# Antibody edits against a STAS/SEC14 domain-containing protein

The target is a STAS/SEC14 domain-containing protein from Flavobacteriaceae.

Target sequence: MSMFYNYDLGGAKIFIFDEFLVNQIEEGETVTPKDNEILRKIIDRHFSNKPVIYISNRHFSYSVDPLTYLTTSKIHNLLAIAIVTDKPVARDNAQFESNFYSKPFKIFDTLSQAMEWVHKVILEEYEG

Starting antibody Fv, numbered sequentially along each chain: VH: EVTLKESGPALVKPTQTLTLTCTFSGFSLSSSGMVVGWIRQPPGKALEWLANINGDDNKHYNPSLKNRLTISKDTSKNQVVLTMTNMDPVDTATYYCARWETNSFAVWGQGTMVTVSS VL: DIQMTQSPSSLSASVGDRVTITCLASEDILGFLAWYQQKPGKAPKLLIYAADKLESGVPSRFSGSGSGTDYTLTISSLQPEDFATYYCQQNFSPPLTFGGGTKVEIK

A model of the two together, with the target as the first chain:
């Protein structure tokens, strides 16, 4: 899989692929429902109504406003969230956040593992 | 220091294929996230984006021209090559290559003028 | 495709004047907009990226603003070396598109 496009938001970098996007948020940022408005418009532009999976690549420490996941759940073609981190604290934080997201949410050690899962989720979506 | 320089023919006849080479230094296109693009400018007119290529060989083409454009790279030579088929006098322009950084074309070559004439 | 409409197409101003150039996108581009300066016979030069961020080495009299579909380049005190054509460009989505340009002439 290869990247089609990328964005530098100043506080985050977003990488667009065929069936997923990767969001890498900078150190010390807080993710809010307003940030999801930006995400939704990016998804609409590049995926339209096509299934897409959001991968959060957590290299840095940052916070998520829990209400953010309520608005993320409303993005109809966003099928799932994958979190990538090799850090225990970031894994614990992601596990807590999963309680606020109503669709599939899974945590991986590596981006390659997440991308394999993305492929599986997408295949299941098309098969029914 | 990042530099780019365009090279290719100054004169091309209608229907011929144009091949332009961008030779760059100060960075490598072997890294993902590094992007080089081509932009042209007809005399006295606005800039027009043509194509981009990155280190993972991901390519974007201006859809109005995509059947005529091919972009490729030679990472070992620090070169990006643009090929444009079926040239027409309306394609007369200065052609630039540029490095994409922070969602913009931050460093440009000097440009090369290409005239398409009988 | 996202169309960029730039206005005015040309203007004349005196040294020291405040100059404002506008760029209108056909749809929301989320601040993914750059401004370029081009002097006659030269390649374009990046001035502003991400709508309002000044490129390194660019004089602070240049500033960018705007959001959604409406964006503005401002030169707070026009200098003789600012005689040039200015272009906006959206980079929210390919195809990457430029405005038609604004030629700034010094009186």
């Amino acid at each position: 899989m290869s990247m089609f496009y990328n964005y530098d938001l100043g506080g985050a970098k977003i990488f667009i692929f065929d069936e997923f996007l990767v969001n890498q948020i900078e150190e010390g940022e807080t993710v809010t429902p307003k940030d999801n408005e930006i995400l939704r418009k990016i998804i609409d532009r590049h995926f339209s109504n096509k299934p897409v999976i959001y991968i959060s690549n957590r290299h840095f420490s940052y916070s998520v406003d829990p209400l953010t996941y309520l608005t993320t759940s409303k993005i109809h073609n966003l099928l799932a969230i994958a979190i990538v981190t090799d850090k225990p604290v970031a894994r614990d934080n992601a596990q807590f956040e999963s309680n606020f997201y109503s669709k599939p949410f899974k945590i991986f050690d590596t981006l390659s593992q997440a991308m394999e899962w993305v492929h599986k989720v997408i295949l299941e979506e098309y098969e029914g | 220091e990042v530099t780019l320089k365009e090279s290719g023919p100054a004169l091309v006849k209608p229907t011929q294929t144009l091949t332009l080479t961008c030779t760059f230094s100060g960075f490598s296109l072997s890294s993902s996230g590094m992007v080089v693009g081509w932009i042209r400018q007809p005399p006295g007119k606005a800039l027009e984006w043509l194509a981009n290529i990155n280190g993972d060989d991901n390519k974007h083409y201006n859809p109005s021209l995509k059947n005529r454009l091919t972009i490729s790279k030679d990472t070992s030579k620090n070169q990006v090559v643009l090929t444009m088929t079926n040239m027409d006098p309306v394609d007369t322009a200065t052609y630039y290559c540029a490095r994409w950084e922070t969602n913009s074309f931050a460093v440009w070559g000097q440009g090369t003028m290409v005239t398409v004439s009988s | 495709d996202i169309q960029m409409t730039q206005s005015p197409s040309s203007l004349s101003a005196s040294v020291g004047d405040r100059v404002t150039i506008t760029c209108l996108a056909s749809e929301d581009i989320l601040g993914f907009l750059a401004w370029y300066q081009q002097k006659p016979g030269k390649a374009p030069k990046l001035l502003i990226y991400a709508a309002d961020k000044l490129e390194s080495g660019v004089p602070s009299r240049f500033s960018g603003s705007g959001s959604g579909t409406d964006y503005t380049l401002t030169i707070s005190s026009l200098q003789p070396e600012d005689f040039a054509t200015y272009y906006c460009q959206q980079n929210f989505s390919p195809p990457l598109t430029f405005g038609g340009g604004t030629k700034v002439e010094i009186k």

All structures and effects on binding described here are computed predictions, not measurements.

## 1. Heavy N54->W + light F92->V

Heavy N54->W + light F92->V leaves computed binding about the same, so the starting design remains the parent. Heavy N54 only grazes target M3, whereas tryptophan rests against M3 and Y5. Light V92 keeps the backbone hydrogen bond to target Y7 and contact with R45, but loses packing against Y7 and I42. A gain and a loss may cancel.

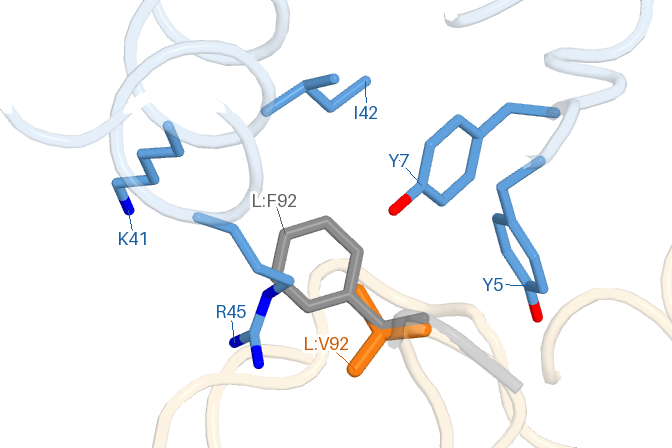
Light F92->V near target Y7, I42 and R45, with the old side chain gray, the new one orange and target residues blue. In every panel, a dashed line is a polar contact in that particular model; only those that persist from model to model count as bonds in the text.

## 2. Heavy N58->Y + light F92->W

With heavy N58->Y + light F92->W, the antibody is predicted to bind worse. In the parent, heavy N58 hydrogen-bonds to the backbone of target M3 and F4, while light F92 sits among target Y7, I42 and R45. The larger rings may fit poorly, but the variant cannot be placed reliably.

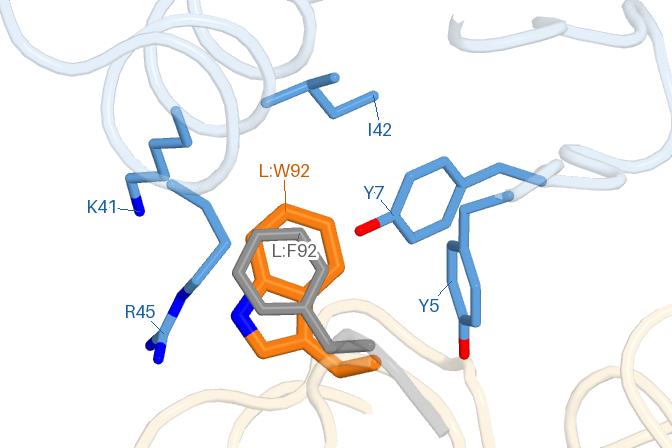
Light F92->W beside target Y7, I42 and R45.

## 3. Heavy H60->F + light F32->S

Computed binding goes down sharply with heavy H60->F + light F32->S. Phenylalanine cannot reproduce the hydrogen bond from heavy H60 to the target F4 backbone, and serine lacks the ring that light F32 lays against target Y7 and L9. Either loss could matter; the new contacts are uncertain.

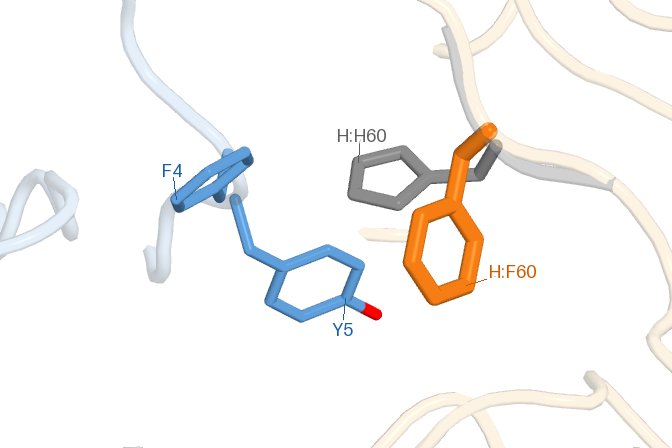
Heavy H60->F near target F4 and Y5, overlaid on the parent's pose.

## 4. Heavy G33->R

The heavy G33->R variant is predicted to bind worse. This CDR-H1 glycine makes only glancing contact with target M3. A long, charged side chain may crowd the site or alter the loop, though no dependable structure shows how.

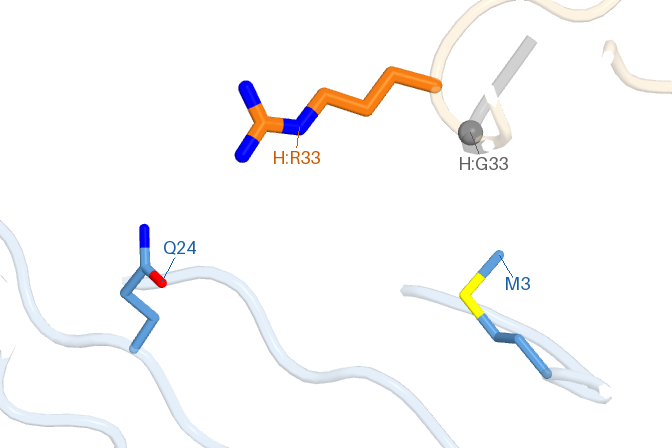
Heavy G33->R with target M3 and Q24.

## 5. Light F92->E + light S93->W

Light F92->E + light S93->W sends computed binding far down. Both parent residues lie against target R45, and light F92 also meets target Y7 and I42. The new arrangement is unresolved, but charge on that largely hydrophobic patch and bulk beside it are both plausible costs.

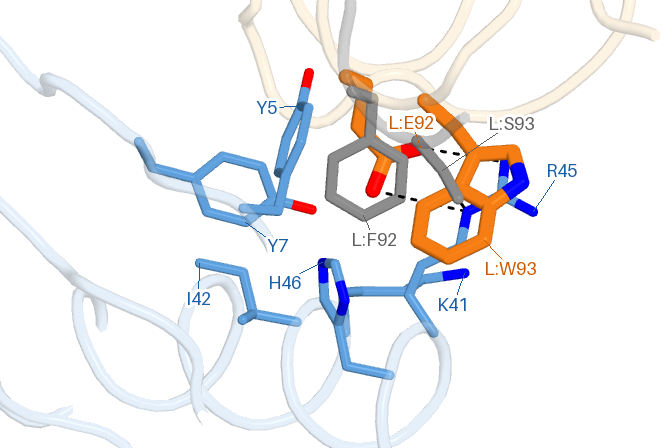
Light F92->E + light S93->W near target Y7, I42, R45 and H46.

## 6. Heavy N103->F

After heavy N103->F, the design is predicted to bind far worse. In CDR-H3, the asparagine hydrogen-bonds to the backbone of target strand residues N6 and D8 and leans on Y7. Phenylalanine's side chain cannot form those bonds, which probably explains the drop, although its placement is uncertain.

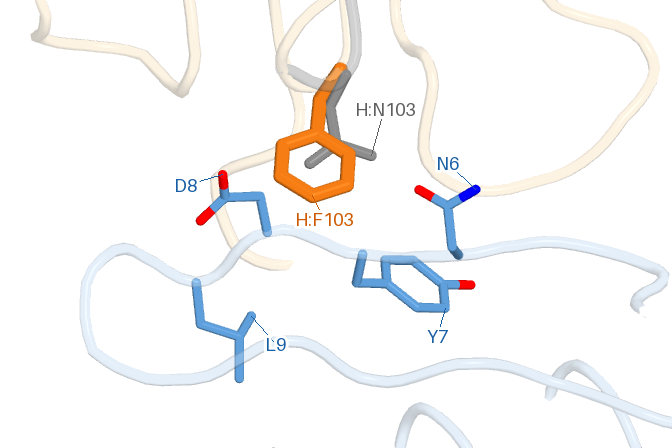
Heavy N103->F near target N6, Y7 and D8, superimposed on the parent's pose.

## 7. Heavy N58->H + heavy H60->F

Computed binding is essentially unchanged by heavy N58->H + heavy H60->F, and the parent is kept. Hydrogen bonds to the target M3 and F4 backbone disappear. Heavy H58 now lies against target S2 and M3, and heavy F60 against target F4 and Y5, so packing may compensate. This tolerance of heavy F60 suggests, without proving, that light F32->S is the costlier edit in step 3.

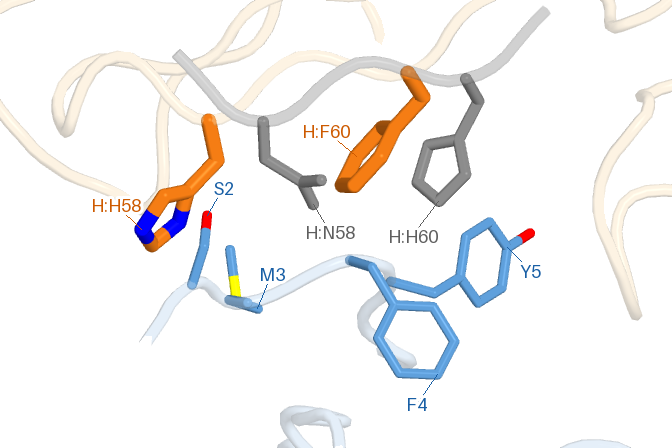
Heavy N58->H + heavy H60->F along target S2, M3, F4 and Y5.

## 8. Light S93->G

Light S93->G is predicted to bind better and becomes the parent. Serine's packing against target R45 gives way to a hydrogen bond from the glycine backbone to the same residue. Heavy S32, heavy W100 and light F92 gain contacts with target M3, Y5 and K41, respectively, while light E27 loses its salt bridge to target R45. Removing the side chain may let CDR-L3 settle more closely against the target helix.

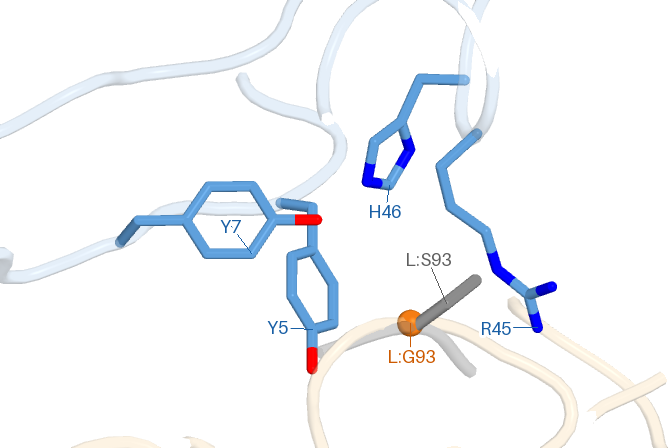
Light S93->G beside target R45 and H46.

## 9. Heavy D56->I + light G93->D

With heavy D56->I + light G93->D, computed binding goes down steeply. The parent's heavy D56 contacts target S2, and light G93 bonds through its backbone to target R45. No reliable complex emerges. Aspartate might undo the fit that glycine allows despite the nearby positive charge, but the heavy edit could also be responsible.

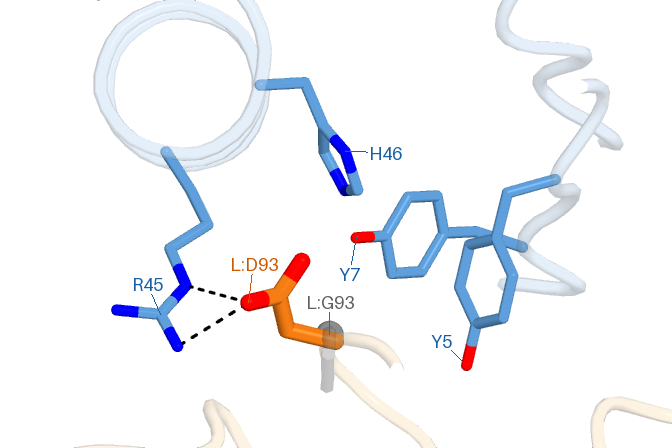
Light G93->D beside target R45 and H46.

## 10. Heavy G33->N + light F32->Y

Heavy G33->N + light F32->Y is predicted to bind much worse. One edit adds a side chain near target M3; the other adds a hydroxyl to the ring contacting target Y7 and L9. The result fits the preference for glycine suggested by step 4, but the edits are not separated and their contacts are unknown.

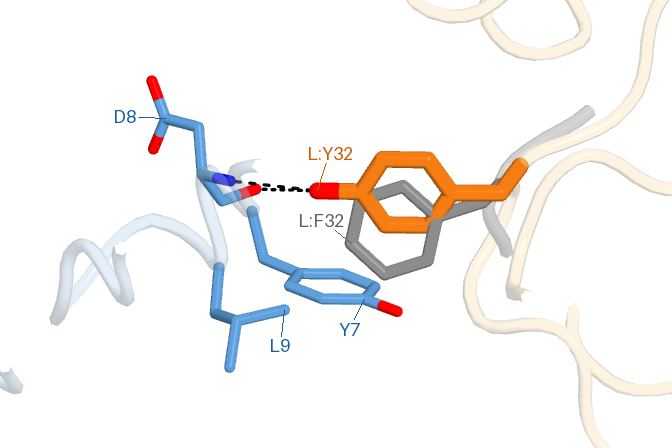
Light F32->Y near target Y7, D8 and L9.

## 11. Light L30->I + light N91->G

Computed binding goes up with light L30->I + light N91->G, and both edits carry forward. Leucine contacts target I38 and K41, whereas isoleucine contacts K41 and I42. Light G91 retains the backbone hydrogen bond to target Y5, which needs no side chain. A better hydrophobic fit on the helix or greater loop freedom could account for the gain.

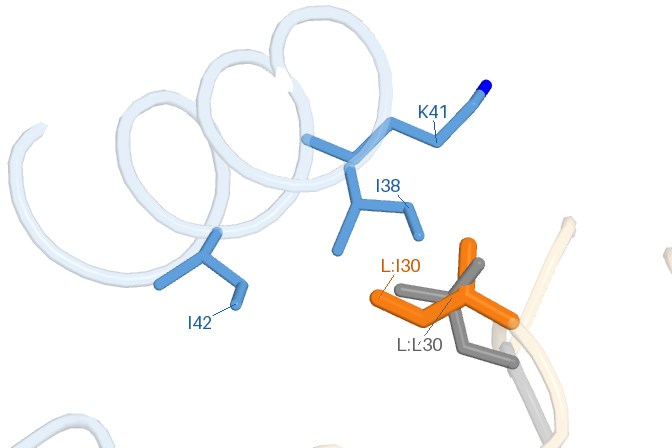
Light L30->I against target I38, K41 and I42.

## 12. Light E27->A + light I30->D

The light E27->A + light I30->D variant is predicted to bind far worse. In the current parent, light E27 again forms a salt bridge with target R45, which alanine cannot make. Aspartate replaces the nonpolar side chain lying against target K41 and I42. Any attraction to the lysine seems insufficient to offset these changes, though the bound geometry is unclear.

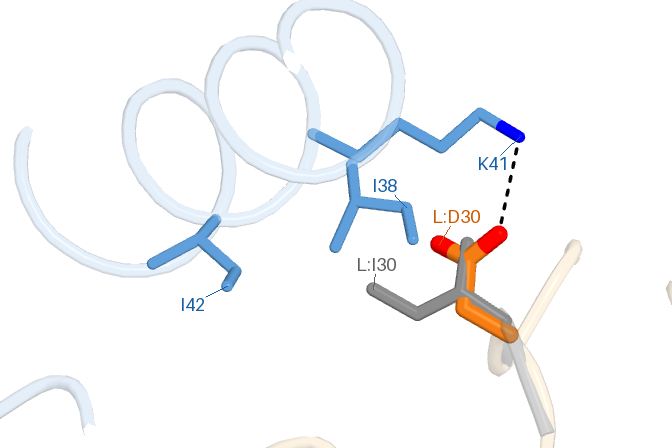
Light I30->D near target I38, K41 and I42.

## 13. Heavy S32->G + heavy T102->R

With heavy S32->G + heavy T102->R, the design is predicted to bind better and becomes the parent. Glycine makes less contact with target M3 than serine does, and arginine, like threonine, only brushes target D8. Elsewhere, heavy D56 gains a hydrogen bond to the target M3 backbone, while light G93 loses its bond to target R45. The edited residues' own contacts do not explain the gain.

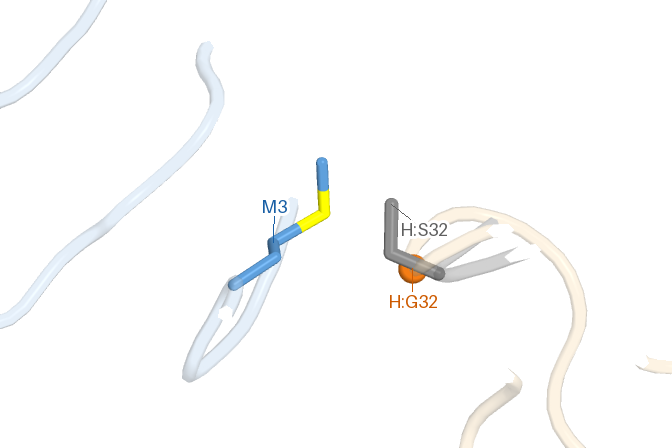
Heavy S32->G beside target M3.

## 14. Heavy N103->T + light D28->I

Heavy N103->T + light D28->I brings computed binding down sharply. Threonine may be too short to bridge the target N6 and D8 backbone as asparagine does, and isoleucine cannot keep light D28's salt bridge to target K41. The variant has no trustworthy placement, and either edit could dominate.

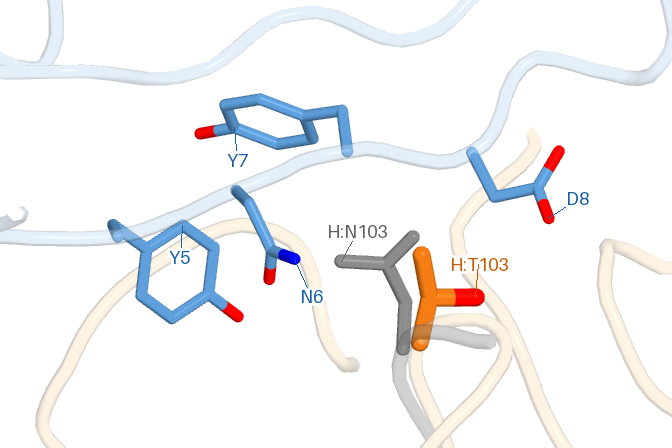
Heavy N103->T near target N6, Y7 and D8, overlaid on the parent's pose.

## 15. Heavy N54->R + heavy N58->T

The antibody is predicted to bind much worse with heavy N54->R + heavy N58->T. Heavy N54 now hydrogen-bonds to the target M3 backbone in the parent, whereas arginine merely rests against M3. Heavy T58 keeps contact with target F4 and trades packing against M3 for a bond to its backbone, while heavy D56 loses contact with target S2. These modest changes do not readily explain so large a drop.

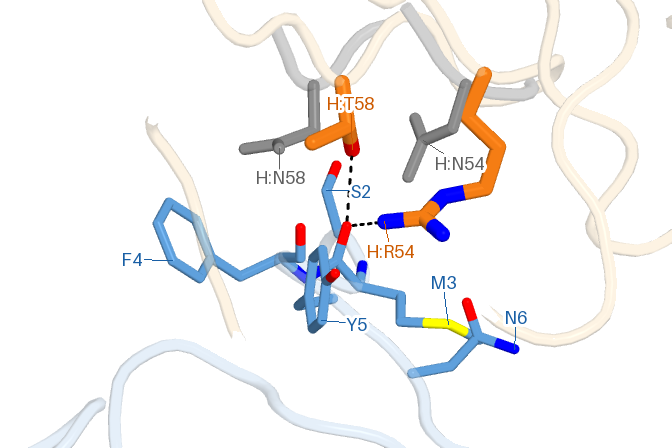
Heavy N54->R + heavy N58->T near target S2, M3 and F4.

## 16. Heavy D56->H + light F92->V

Computed binding goes far down with heavy D56->H + light F92->V. Although the new contacts are unresolved, histidine may disrupt heavy D56's bond to the target M3 backbone, and valine offers less surface to target Y7, K41, I42 and R45. The same valine is tolerated in step 1, so either heavy W54 compensates there, or the histidine or changed parent matters here.

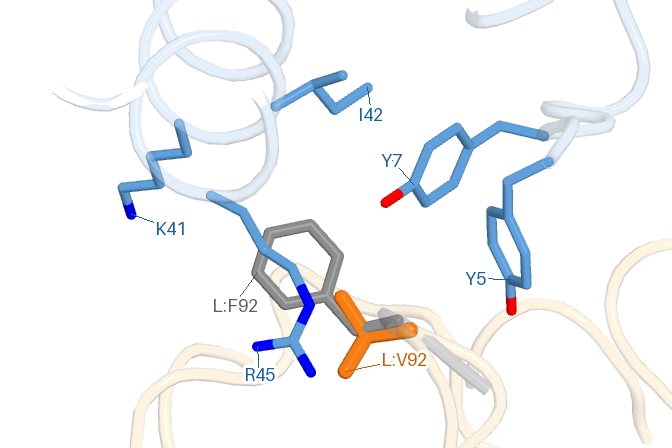
Light F92->V among target Y7, K41, I42 and R45.

## 17. Heavy N103->Q

Heavy N103->Q is predicted to bind worse. Glutamine keeps the bond to the target N6 backbone and contact with Y7, but loses the bond to D8. Heavy W100 regains contact with target Y5, and light G93 its bond to target R45, without making up the difference. The extra methylene probably puts the amide out of position to bridge both backbone sites.

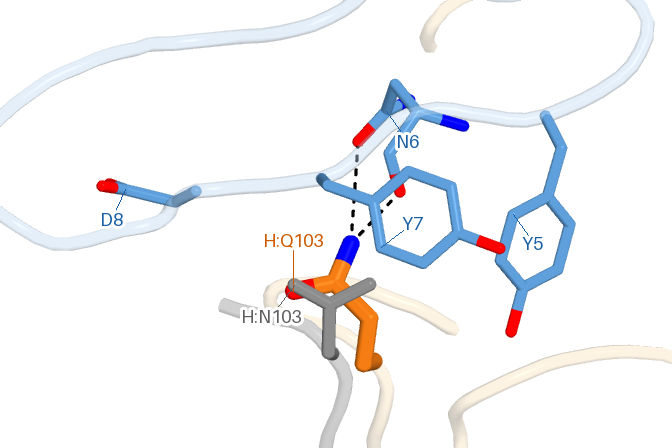
Heavy N103->Q along target N6, Y7 and D8.

## Final design and target preferences

The best design comes from step 13 and carries heavy S32->G + heavy T102->R + light L30->I + light N91->G + light S93->G. It is predicted to bind far better than the start, with moderate confidence in the modelled interface.

Final sequence: VH: EVTLKESGPALVKPTQTLTLTCTFSGFSLSSGGMVVGWIRQPPGKALEWLANINGDDNKHYNPSLKNRLTISKDTSKNQVVLTMTNMDPVDTATYYCARWERNSFAVWGQGTMVTVSS VL: DIQMTQSPSSLSASVGDRVTITCLASEDIIGFLAWYQQKPGKAPKLLIYAADKLESGVPSRFSGSGSGTDYTLTISSLQPEDFATYYCQQGFGPPLTFGGGTKVEIK

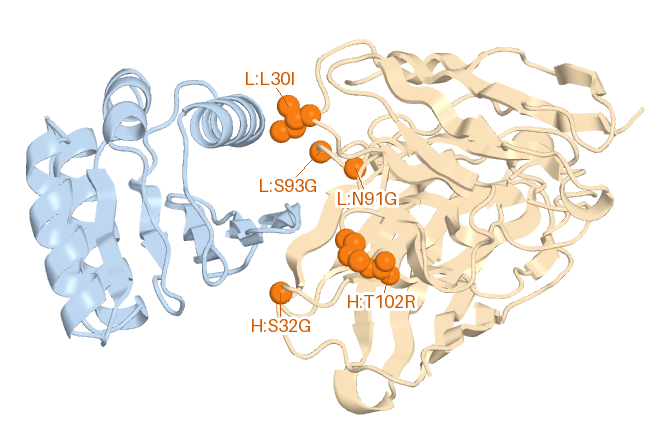
The final complex, with the target pale blue, the antibody pale orange and side chains that differ from the start as orange spheres.

The predictions favor a binder that hydrogen-bonds along the target backbone from M3 to D8. Asparagine at heavy 103 is the clearest preference, since phenylalanine and even glutamine lower computed binding on their own. Heavy N54, D56 and H60 supply further backbone bonds, although heavy 58 and 60 tolerate a joint change to histidine and phenylalanine.

On the light chain, the predictions favor phenylalanines at 32 and 92 around target Y7, an aliphatic residue at 30 against the helix, and acidic residues at 27 and 28 facing target R45 and K41. These preferences rest on paired edits and are less certain. Glycine is favored at light 93 on its own, while glycines at light 91 and heavy 32 and arginine at heavy 102 are supported only in pairs.

The predictions argue against adding a side chain at heavy 33, placing charge at light 30 or 92, and introducing bulk at light 93. Acidic replacements near target K41 and R45 appear only in variants with much lower computed binding, suggesting that a nearby opposite charge is no substitute for a close fit.